# Designing a minibinder against an integrase SAM-like domain protein

The target is an integrase SAM-like N-terminal domain-containing protein from Lachnospiraceae, and the sequence used here may be just one domain of it.

Target sequence: MKQKETQQETMSKEKRVVFFEGKSWYHRTKELQDDLTTKYGKKGGFETPEEAEKSYWEYEKRYQKKQRDLQIAKMQKTDVMLGDYLEYWFENIFSPRIETTTRMVGAYTLYNLILPSMEADIKLKYISVEYLDALLERVAKICPSAGNKGRELLSIAMKDAAGDKFISYNPVPETKPYPRAKPKVRVLGKEKLKVFLEAASKNPWYLEILLGLFCGLRKGEIL

Starting binder, a helical design of 89 residues: GELTEEEEQDLVFYFEMAIPSLVLKQPEFANVGLQQFAKYAMKGMKKSYEEMGEILLIVAEHMGLLDNPAVAEGLEALEEFLKEMKEAQ

Modelled complex:
């Protein structure tokens, strides 16, 4: 079973999710009901533990999908605020479908750039190009790269919101794009590099990053 | 490998991500920013031999490493390596 170690709900990989009882292999089941309660049970009849594990993971996928569908319906019914939607969307819809590095960059963009720049929250259903332009303008004041990164993440979020019918279309393509700086060594400047190195010099990865940056050598080849 | 324009923009973003994350004591974001910065800076390192030489000098001076003989030997080896890469083109 490849990749069980990469999913958080499967981090109990060292514990069997299946058990032998009577004449066959079994797994526990949990089935989310429309009223948000969970019905517990078990399913058996599997000749091998691998067949039972495969069934277990199909049940987990089904449970998680139902949970997302019910939460989306609740958010539609209660006119969710944009901030609450973005947090739920990021953690429960977007993060599970992307690689860890991309997730961490996205989390920084959402939690450190976008959400802190929301001076006033708004109901998702009232989102507009004007609101997004104002939001992204504040994000871009952090630095020009932040504006474009924020715009990229919001575009994905609003595309998914349109797909789930919170809004009629994704308004982000109609927003103002931000200038792209050409990042060269000289654009960073000697002063910015000194500030970077001073701030990073206390990081345990510092020497590995510097050596990788300058010569393409791995840490083990130098140290 | 040369960087695309998008990769060049991302290099600046990763640099600007790393510094605030260190200040805010958010090591998981800082580590990703530093790793991605190093990855794309390495990919673009062949853009200018002169620029790489300037970076090496600034780094060594900032870290106080110019007085360390092992670092001085390492910097000479890196400079020779960069010369060999340029001449092989």
């Amino acid at each position: 079973m490849k990749q069980k170690e990469t999913q958080q709900e499967t981090m109990s990989k060292e514990k069997r999710v299946v058990f032998f009882e009577g004449k066959s292999w079994y797994h526990r089941t949990k089935e989310l009901q429309d009223d948000l309660t969970t019905k517990y049970g078990k399913k058996g009849g599997f000749e091998t533990p691998e067949e039972a594990e495969k069934s277990y993971w199909e049940y987990e996928k089904r449970y998680q999908k139902k949970q997302r569908d019910l939460q989306i319906a609740k958010m539609q019914k209660t006119d969710v605020m944009l901030g609450d939607y973005l947090e739920y969307w990021f953690e429960n819809i977007f993060s599970p479908r992307i690689e860890t590095t991309t997730r961490m960059v996205g989390a920084y963009t959402l939690y450190n750039l976008i959400l802190p720049s929301m001076e006033a929250d708004i109901k998702l259903k009232y989102i507009s190009v004007e609101y997004l332009d104002a939001l992204l303008e504040r994000v871009a004041k952090i630095c020009p790269s932040a504006g474009n990164k924020g715009r990229e993440l919001l575009s994905i979020a609003m595309k998914d919101a349109a797909g789930d019918k919170f809004i009629s279309y994704n308004p982000v393509p109609e927003t103002k794009p931000y200038p792209r700086a050409k990042p060269k060594v000289r654009v960073l400047g000697k002063e910015k590099l000194k500030v970077f190195l001073e701030a990073a010099s206390k990081n345990p990865w510092y020497l590995e990053i510097l050596l990788g940056l300058f010569c393409g050598l791995r840490k083990g080849e130098i140290l | 490998g040369e960087l695309t324009e998008e990769e060049e923009q991302d290099l600046v973003f990763y640099f600007e991500m790393a510094i605030p994350s260190l200040v805010l004591k958010q090591p998981e974001f800082a580590n990703v920013g530093l790793q991605q910065f190093a990855k794309y800076a390495m990919k673009g390192m062949k853009k200018s031999y002169e620029e790489m030489g300037e970076i090496l000098l600034i780094v060594a001076e900032h870290m106080g490493l110019l007085d360390n003989p092992a670092v001085a030997e390492g910097l000479e080896a890196l400079e020779e390596f960069l010369k060999e890469m340029k001449e092989a083109q």

The site is mostly helical. It includes a patch around the target's V105 and Y108, a hydrophobic stretch from L188 to C215, and the positively charged K149 and R180. The binder's first three helices make most of the starting contacts. Throughout, residues numbered above 100 belong to the target, and the rest belong to the binder.

All structures and binding changes here come from a computational model, not from experiments. Each variant is built on, and compared with, the best design up to that point, called the current lead.

## 1. S21→R

S21→R is predicted to diminish binding. The original serine, in helix 1, only grazes the target's Y108. With arginine there, the model cannot place the binder with confidence, so there are no reliable new contacts to compare. A long, charged side chain may be hard to accommodate here. The starting design remains the lead.

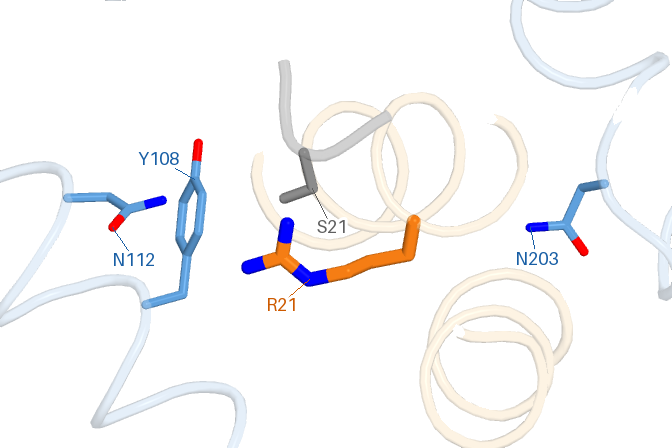
S21→R near Y108, N112 and N203, with the variant overlaid on the earlier pose, the old side chain in gray, the new one in orange and target residues in blue. The close-ups each come from a single predicted structure, whose polar contacts are dashed; the text counts only contacts that most of the models share.

## 2. L78→M

With L78→M, predicted binding is essentially unchanged. This helix 4 leucine makes only marginal contact with the target's C215, whereas methionine rests against L211. The binder repositions, adding contacts from F29 to N112, M42 to E208 and L56 to L211. One hydrophobic side chain seems about as suitable as the other, and the mutation is not kept.

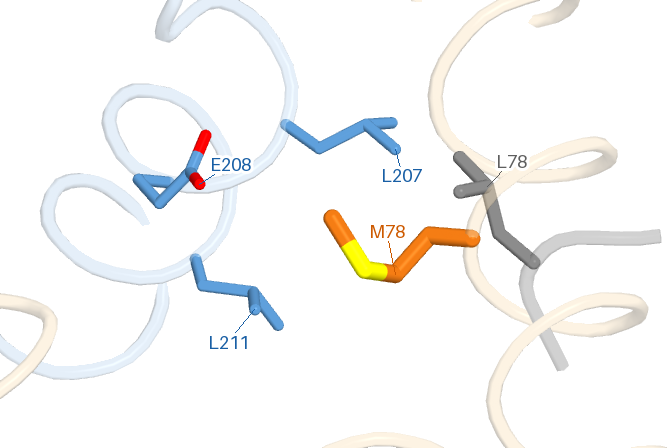
L78→M near the target's L207, E208 and L211, with the old binder overlaid on the new pose.

## 3. H62→E

H62→E is predicted to boost binding greatly. In helix 3, histidine lies against the target's L197 and E198, while glutamate has no consistent partner. The binder settles into an adjusted position, where I19 reaches K192, L34 reaches A199 and Y49 reaches L207.

The benefit therefore looks indirect. Glutamate would be unwelcome between a leucine and another acid, so it may favor an arrangement that fits better elsewhere. This variant becomes the current lead.

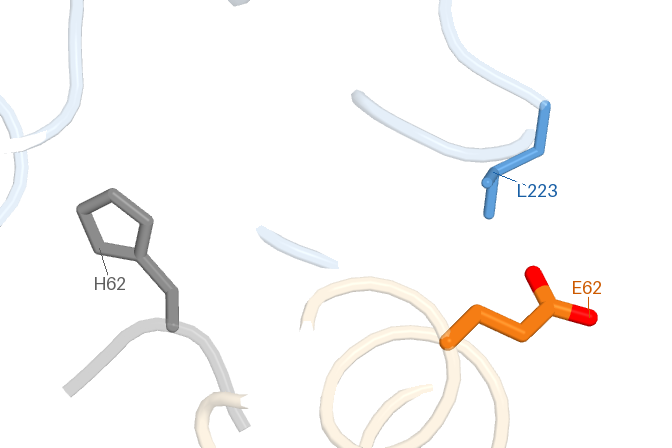
H62→E and the target's L223, with the old binder overlaid on the new pose.

## 4. E5→D and V59→P

Together, E5→D and V59→P are predicted to diminish binding sharply. In helix 1, aspartate preserves the glutamate's salt bridge with the target's R180. In helix 3, valine nestles against F214, L217 and R218, but proline only brushes R218. Y49 loses L207 and L211, and L56 loses L211, although L65 and L78 pick up contacts.

Proline lacks the backbone NH that a helix uses for hydrogen bonding, making it the likelier culprit, but the pair does not separate the two effects. Neither is kept.

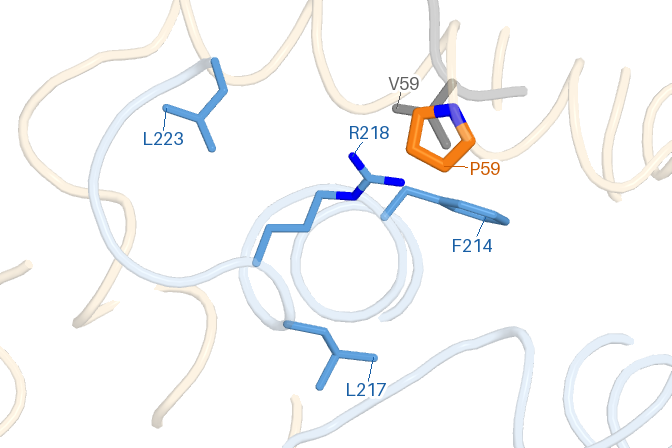
V59→P beside the target's F214, L217, R218 and L223.

## 5. P20→S

The model predicts that P20→S boosts binding. Both side chains make only glancing contact with the target's Y108, and the binder actually loses contacts from I19 to K192 and from E28 to M104. The contacts do not explain the gain, though removing a proline may let helix 1 form more regularly. S20 joins E62 in the current lead.

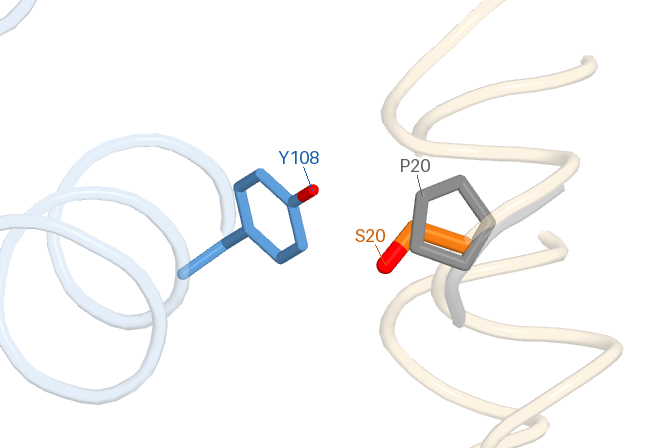
P20→S next to the target's Y108.

## 6. A70→N

A70→N is predicted to diminish binding. Alanine in helix 4 sits against the target's L197, while asparagine meets S201 instead. The backbone hydrogen bond to Y206 survives, but contacts from L34 to A199, Q35 to W205 and Y49 to L207 disappear. A larger, polar side chain probably fits less well against the hydrophobic leucine, and alanine stays.

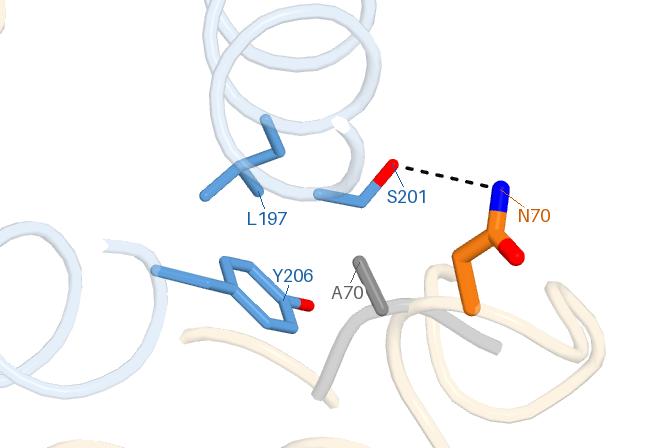
A70→N among the target's L197, S201 and Y206.

## 7. E6→D and V12→T

Combining E6→D and V12→T, both in helix 1, is predicted to boost binding. E6 lies near the target's E152, where like charges would repel, while the shorter D6 forms a salt bridge with R180. V12 leans on P183, whereas threonine, similar in shape but carrying a hydroxyl, hydrogen-bonds to the backbone of K184.

Nearby, E8 gains contact with P183 and E16 forms a salt bridge with R186, though Y49 loses L207. Both mutations make chemical sense, and either could be responsible. Both enter the current lead.

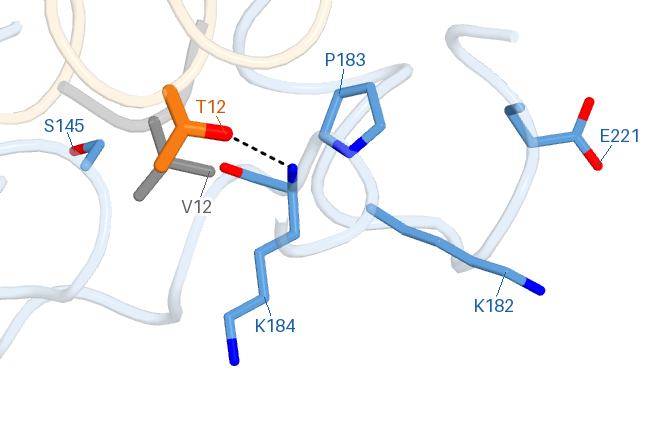
V12→T with the target's S145, K182, P183, K184 and E221.

## 8. E16→W

For E16→W, the prediction is greatly diminished binding. This helix 1 glutamate touches the target's C143 and pairs with R186. Tryptophan retains only the C143 contact, and the binder adopts a different pose. Losing the charge pair and having to fit a bulky ring could both contribute. The lead keeps E16.

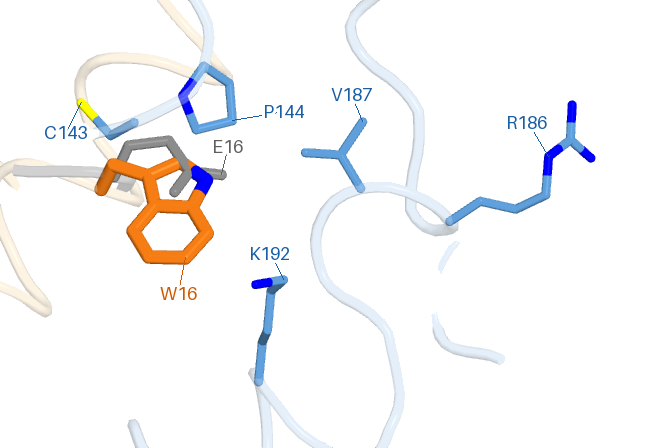
E16→W near the target's C143, P144, R186 and K192.

## 9. D6→M and M52→F

The pair D6→M and M52→F is predicted to diminish binding substantially. Methionine at position 6 cannot form the salt bridge and hardly reaches the target's R180. In helix 3, the flexible M52 fits against L211 and C215, while the stiffer phenylalanine meets L213 instead.

The binder moves, giving L56 and V59 new partners but breaking contacts from L11 to I222, F15 to L188 and E16 to R186. The blame could lie with either mutation, and both are dropped.

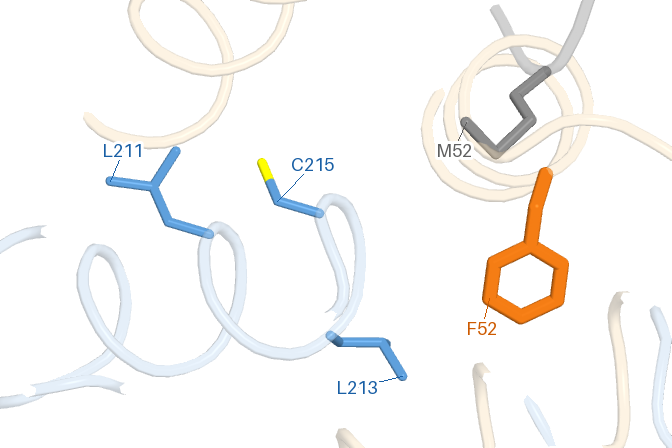
M52→F beside the target's L211, L213 and C215.

## 10. S21→D

S21→D is predicted to diminish binding severely. Serine touches the target's Y108 only lightly, yet aspartate, like arginine earlier, leaves the binder without a reliable placement. Since both signs of charge fare poorly, this position may need something small and neutral. Serine stays.

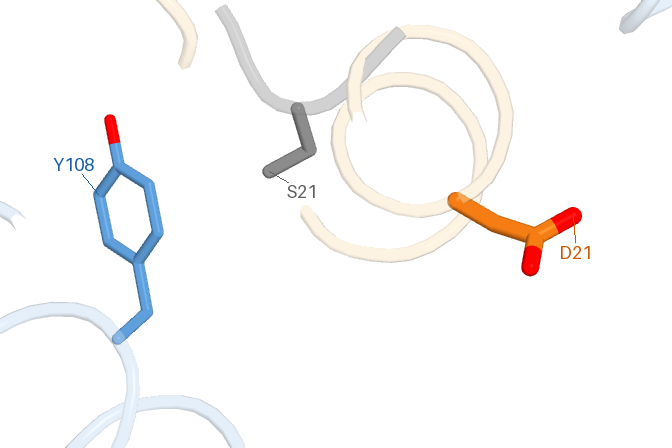
S21→D and the target's Y108, with the variant overlaid on the earlier pose.

## 11. E5→T

E5→T leaves predicted binding about where it was. Threonine still touches the target's R180 but gives up the salt bridge. As the binder shifts, F15 trades L188 and F196 for F214, L11 loses I222, E16 gains C215 and I19 gains L211. The salt bridge appears dispensable, perhaps because the rearranged contacts compensate. The lead is unchanged.

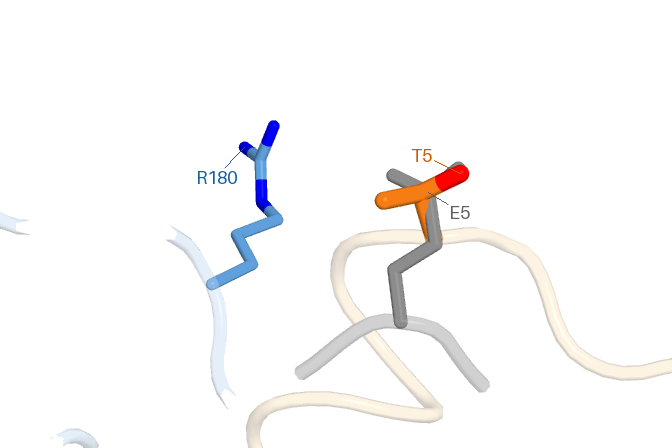
E5→T beside the target's R180.

## 12. M42→K

M42→K makes little difference to predicted binding. Methionine in helix 2 lies against the target's E208 and L211, while lysine finds no lasting partner, not even the oppositely charged E208.

The binder readjusts: T12 gains A181 and K182, and E16 hydrogen-bonds to S145. Meanwhile, Q9 loses its hydrogen bond to A181, L11 loses I222 and F15 loses L188. These changes may roughly cancel, and M42 is retained.

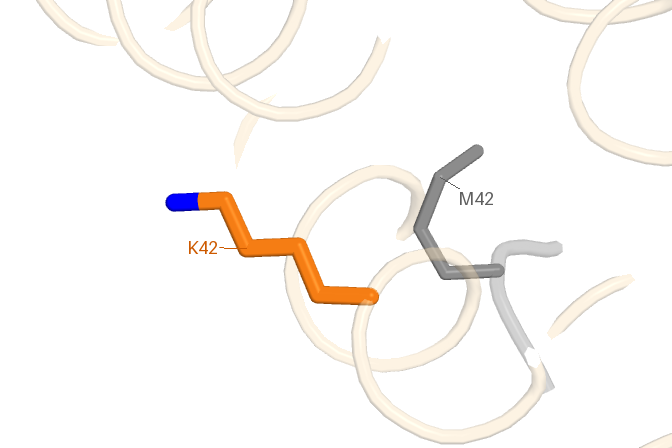
M42→K with the old binder overlaid on the new pose and no target residue close enough to draw.

## 13. L34→V

L34→V is predicted to diminish binding by a wide margin. This helix 2 leucine fits against the target's F196, A199 and I209. Valine keeps F196 and I209 but exchanges A199 for A200 and N203, and A41 gains G212. Over in helix 1, the contacts from Q9 to A181, L11 to I222 and E16 to R186 are lost.

Valine is shorter and less suited to helices, so it may seat helix 2 differently at helix 1's expense. The lead keeps leucine.

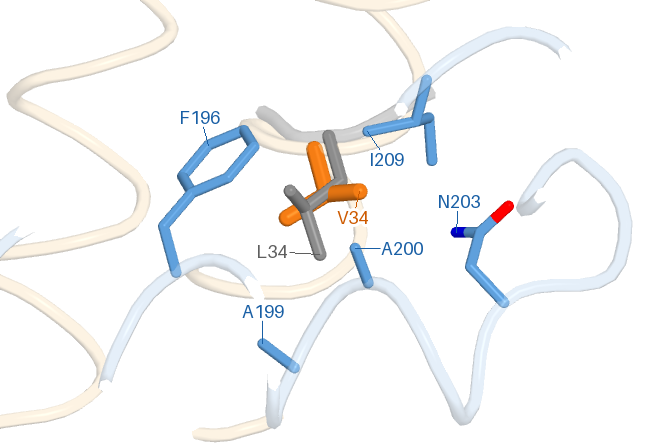
L34→V among the target's F196, A199, A200, N203 and I209.

## 14. K46→E

The charge reversal K46→E is predicted to diminish binding. This loop lysine just skims the target's L223, and glutamate makes no persistent contact. F37 gains F196 and A41 gains G212, but E8 loses P183, L11 loses I222 and I19 loses L188. The local contacts offer no clear explanation, and the mutation is set aside.

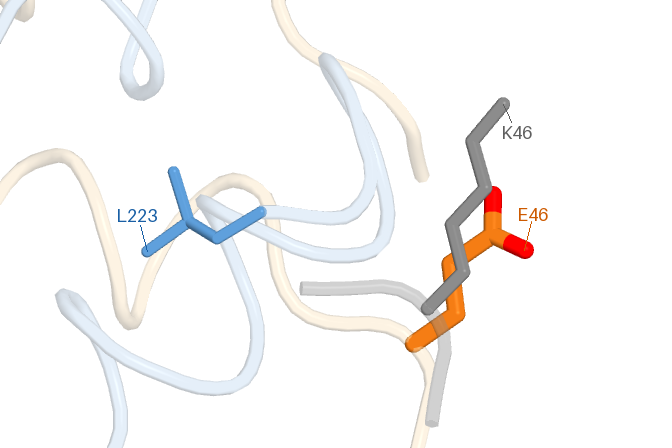
K46→E near the target's L223.

## 15. L34→D

L34→D is predicted to diminish binding steeply. Leucine's fit against the target's F196, A199 and I209 gives way to a complex the model cannot confidently arrange. Burying a carboxylate on this hydrophobic surface would be costly. Taken with the valine result, this suggests that both shape and hydrophobicity matter. L34 stays.

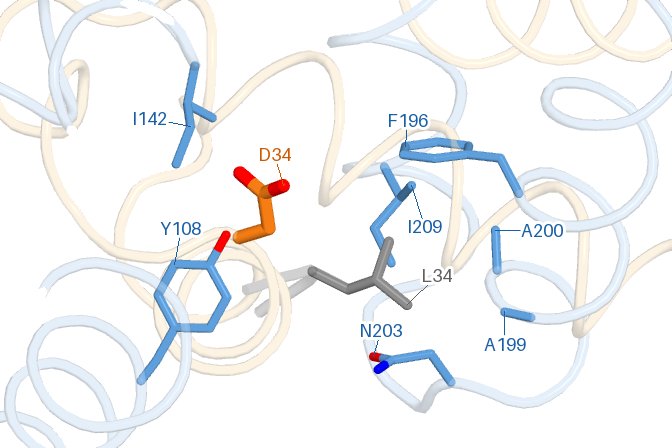
L34→D near the target's F196, A199, A200 and I209, with the variant overlaid on the earlier pose.

## The final design

The best design is variant 7, which carries E6→D, V12→T, P20→S and H62→E. It is predicted to bind far better than the starting design, and its interface is modelled with confidence.

Final sequence: GELTEDEEQDLTFYFEMAISSLVLKQPEFANVGLQQFAKYAMKGMKKSYEEMGEILLIVAEEMGLLDNPAVAEGLEALEEFLKEMKEAQ

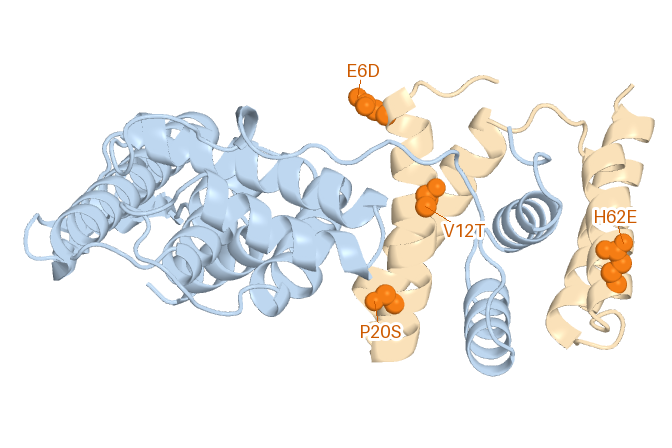
The final complex, with the target in pale blue, the binder in pale orange and the side chains that differ from the start as orange spheres.

## What this target wants

The predictions favor a broad hydrophobic interface, especially leucine at binder position 34 against the target's F196, A199 and I209. M52 against L211 and C215, and V59 against F214, also look worth keeping, though each was changed only in a pair. A small alanine suits position 70, beside L197. In the final model, the untested aromatics F13 and F29 meet Y108, while F15 and F37 meet L213.

Along helix 1, the predictions favor matched polar groups: E16 for the target's R186 and, as a pair, D6 for R180 with T12 for the K184 backbone. Serine is preferred at 20 and 21, glutamate at 62 and lysine at 46, although none makes much direct contact. Positions 5, 42 and 78 tolerate some change.

The modelled results argue against charge at 21, a shorter or acidic side chain at 34, a bulky ring at 16, asparagine at 70, an acid at 46, and proline at 20 and probably 59.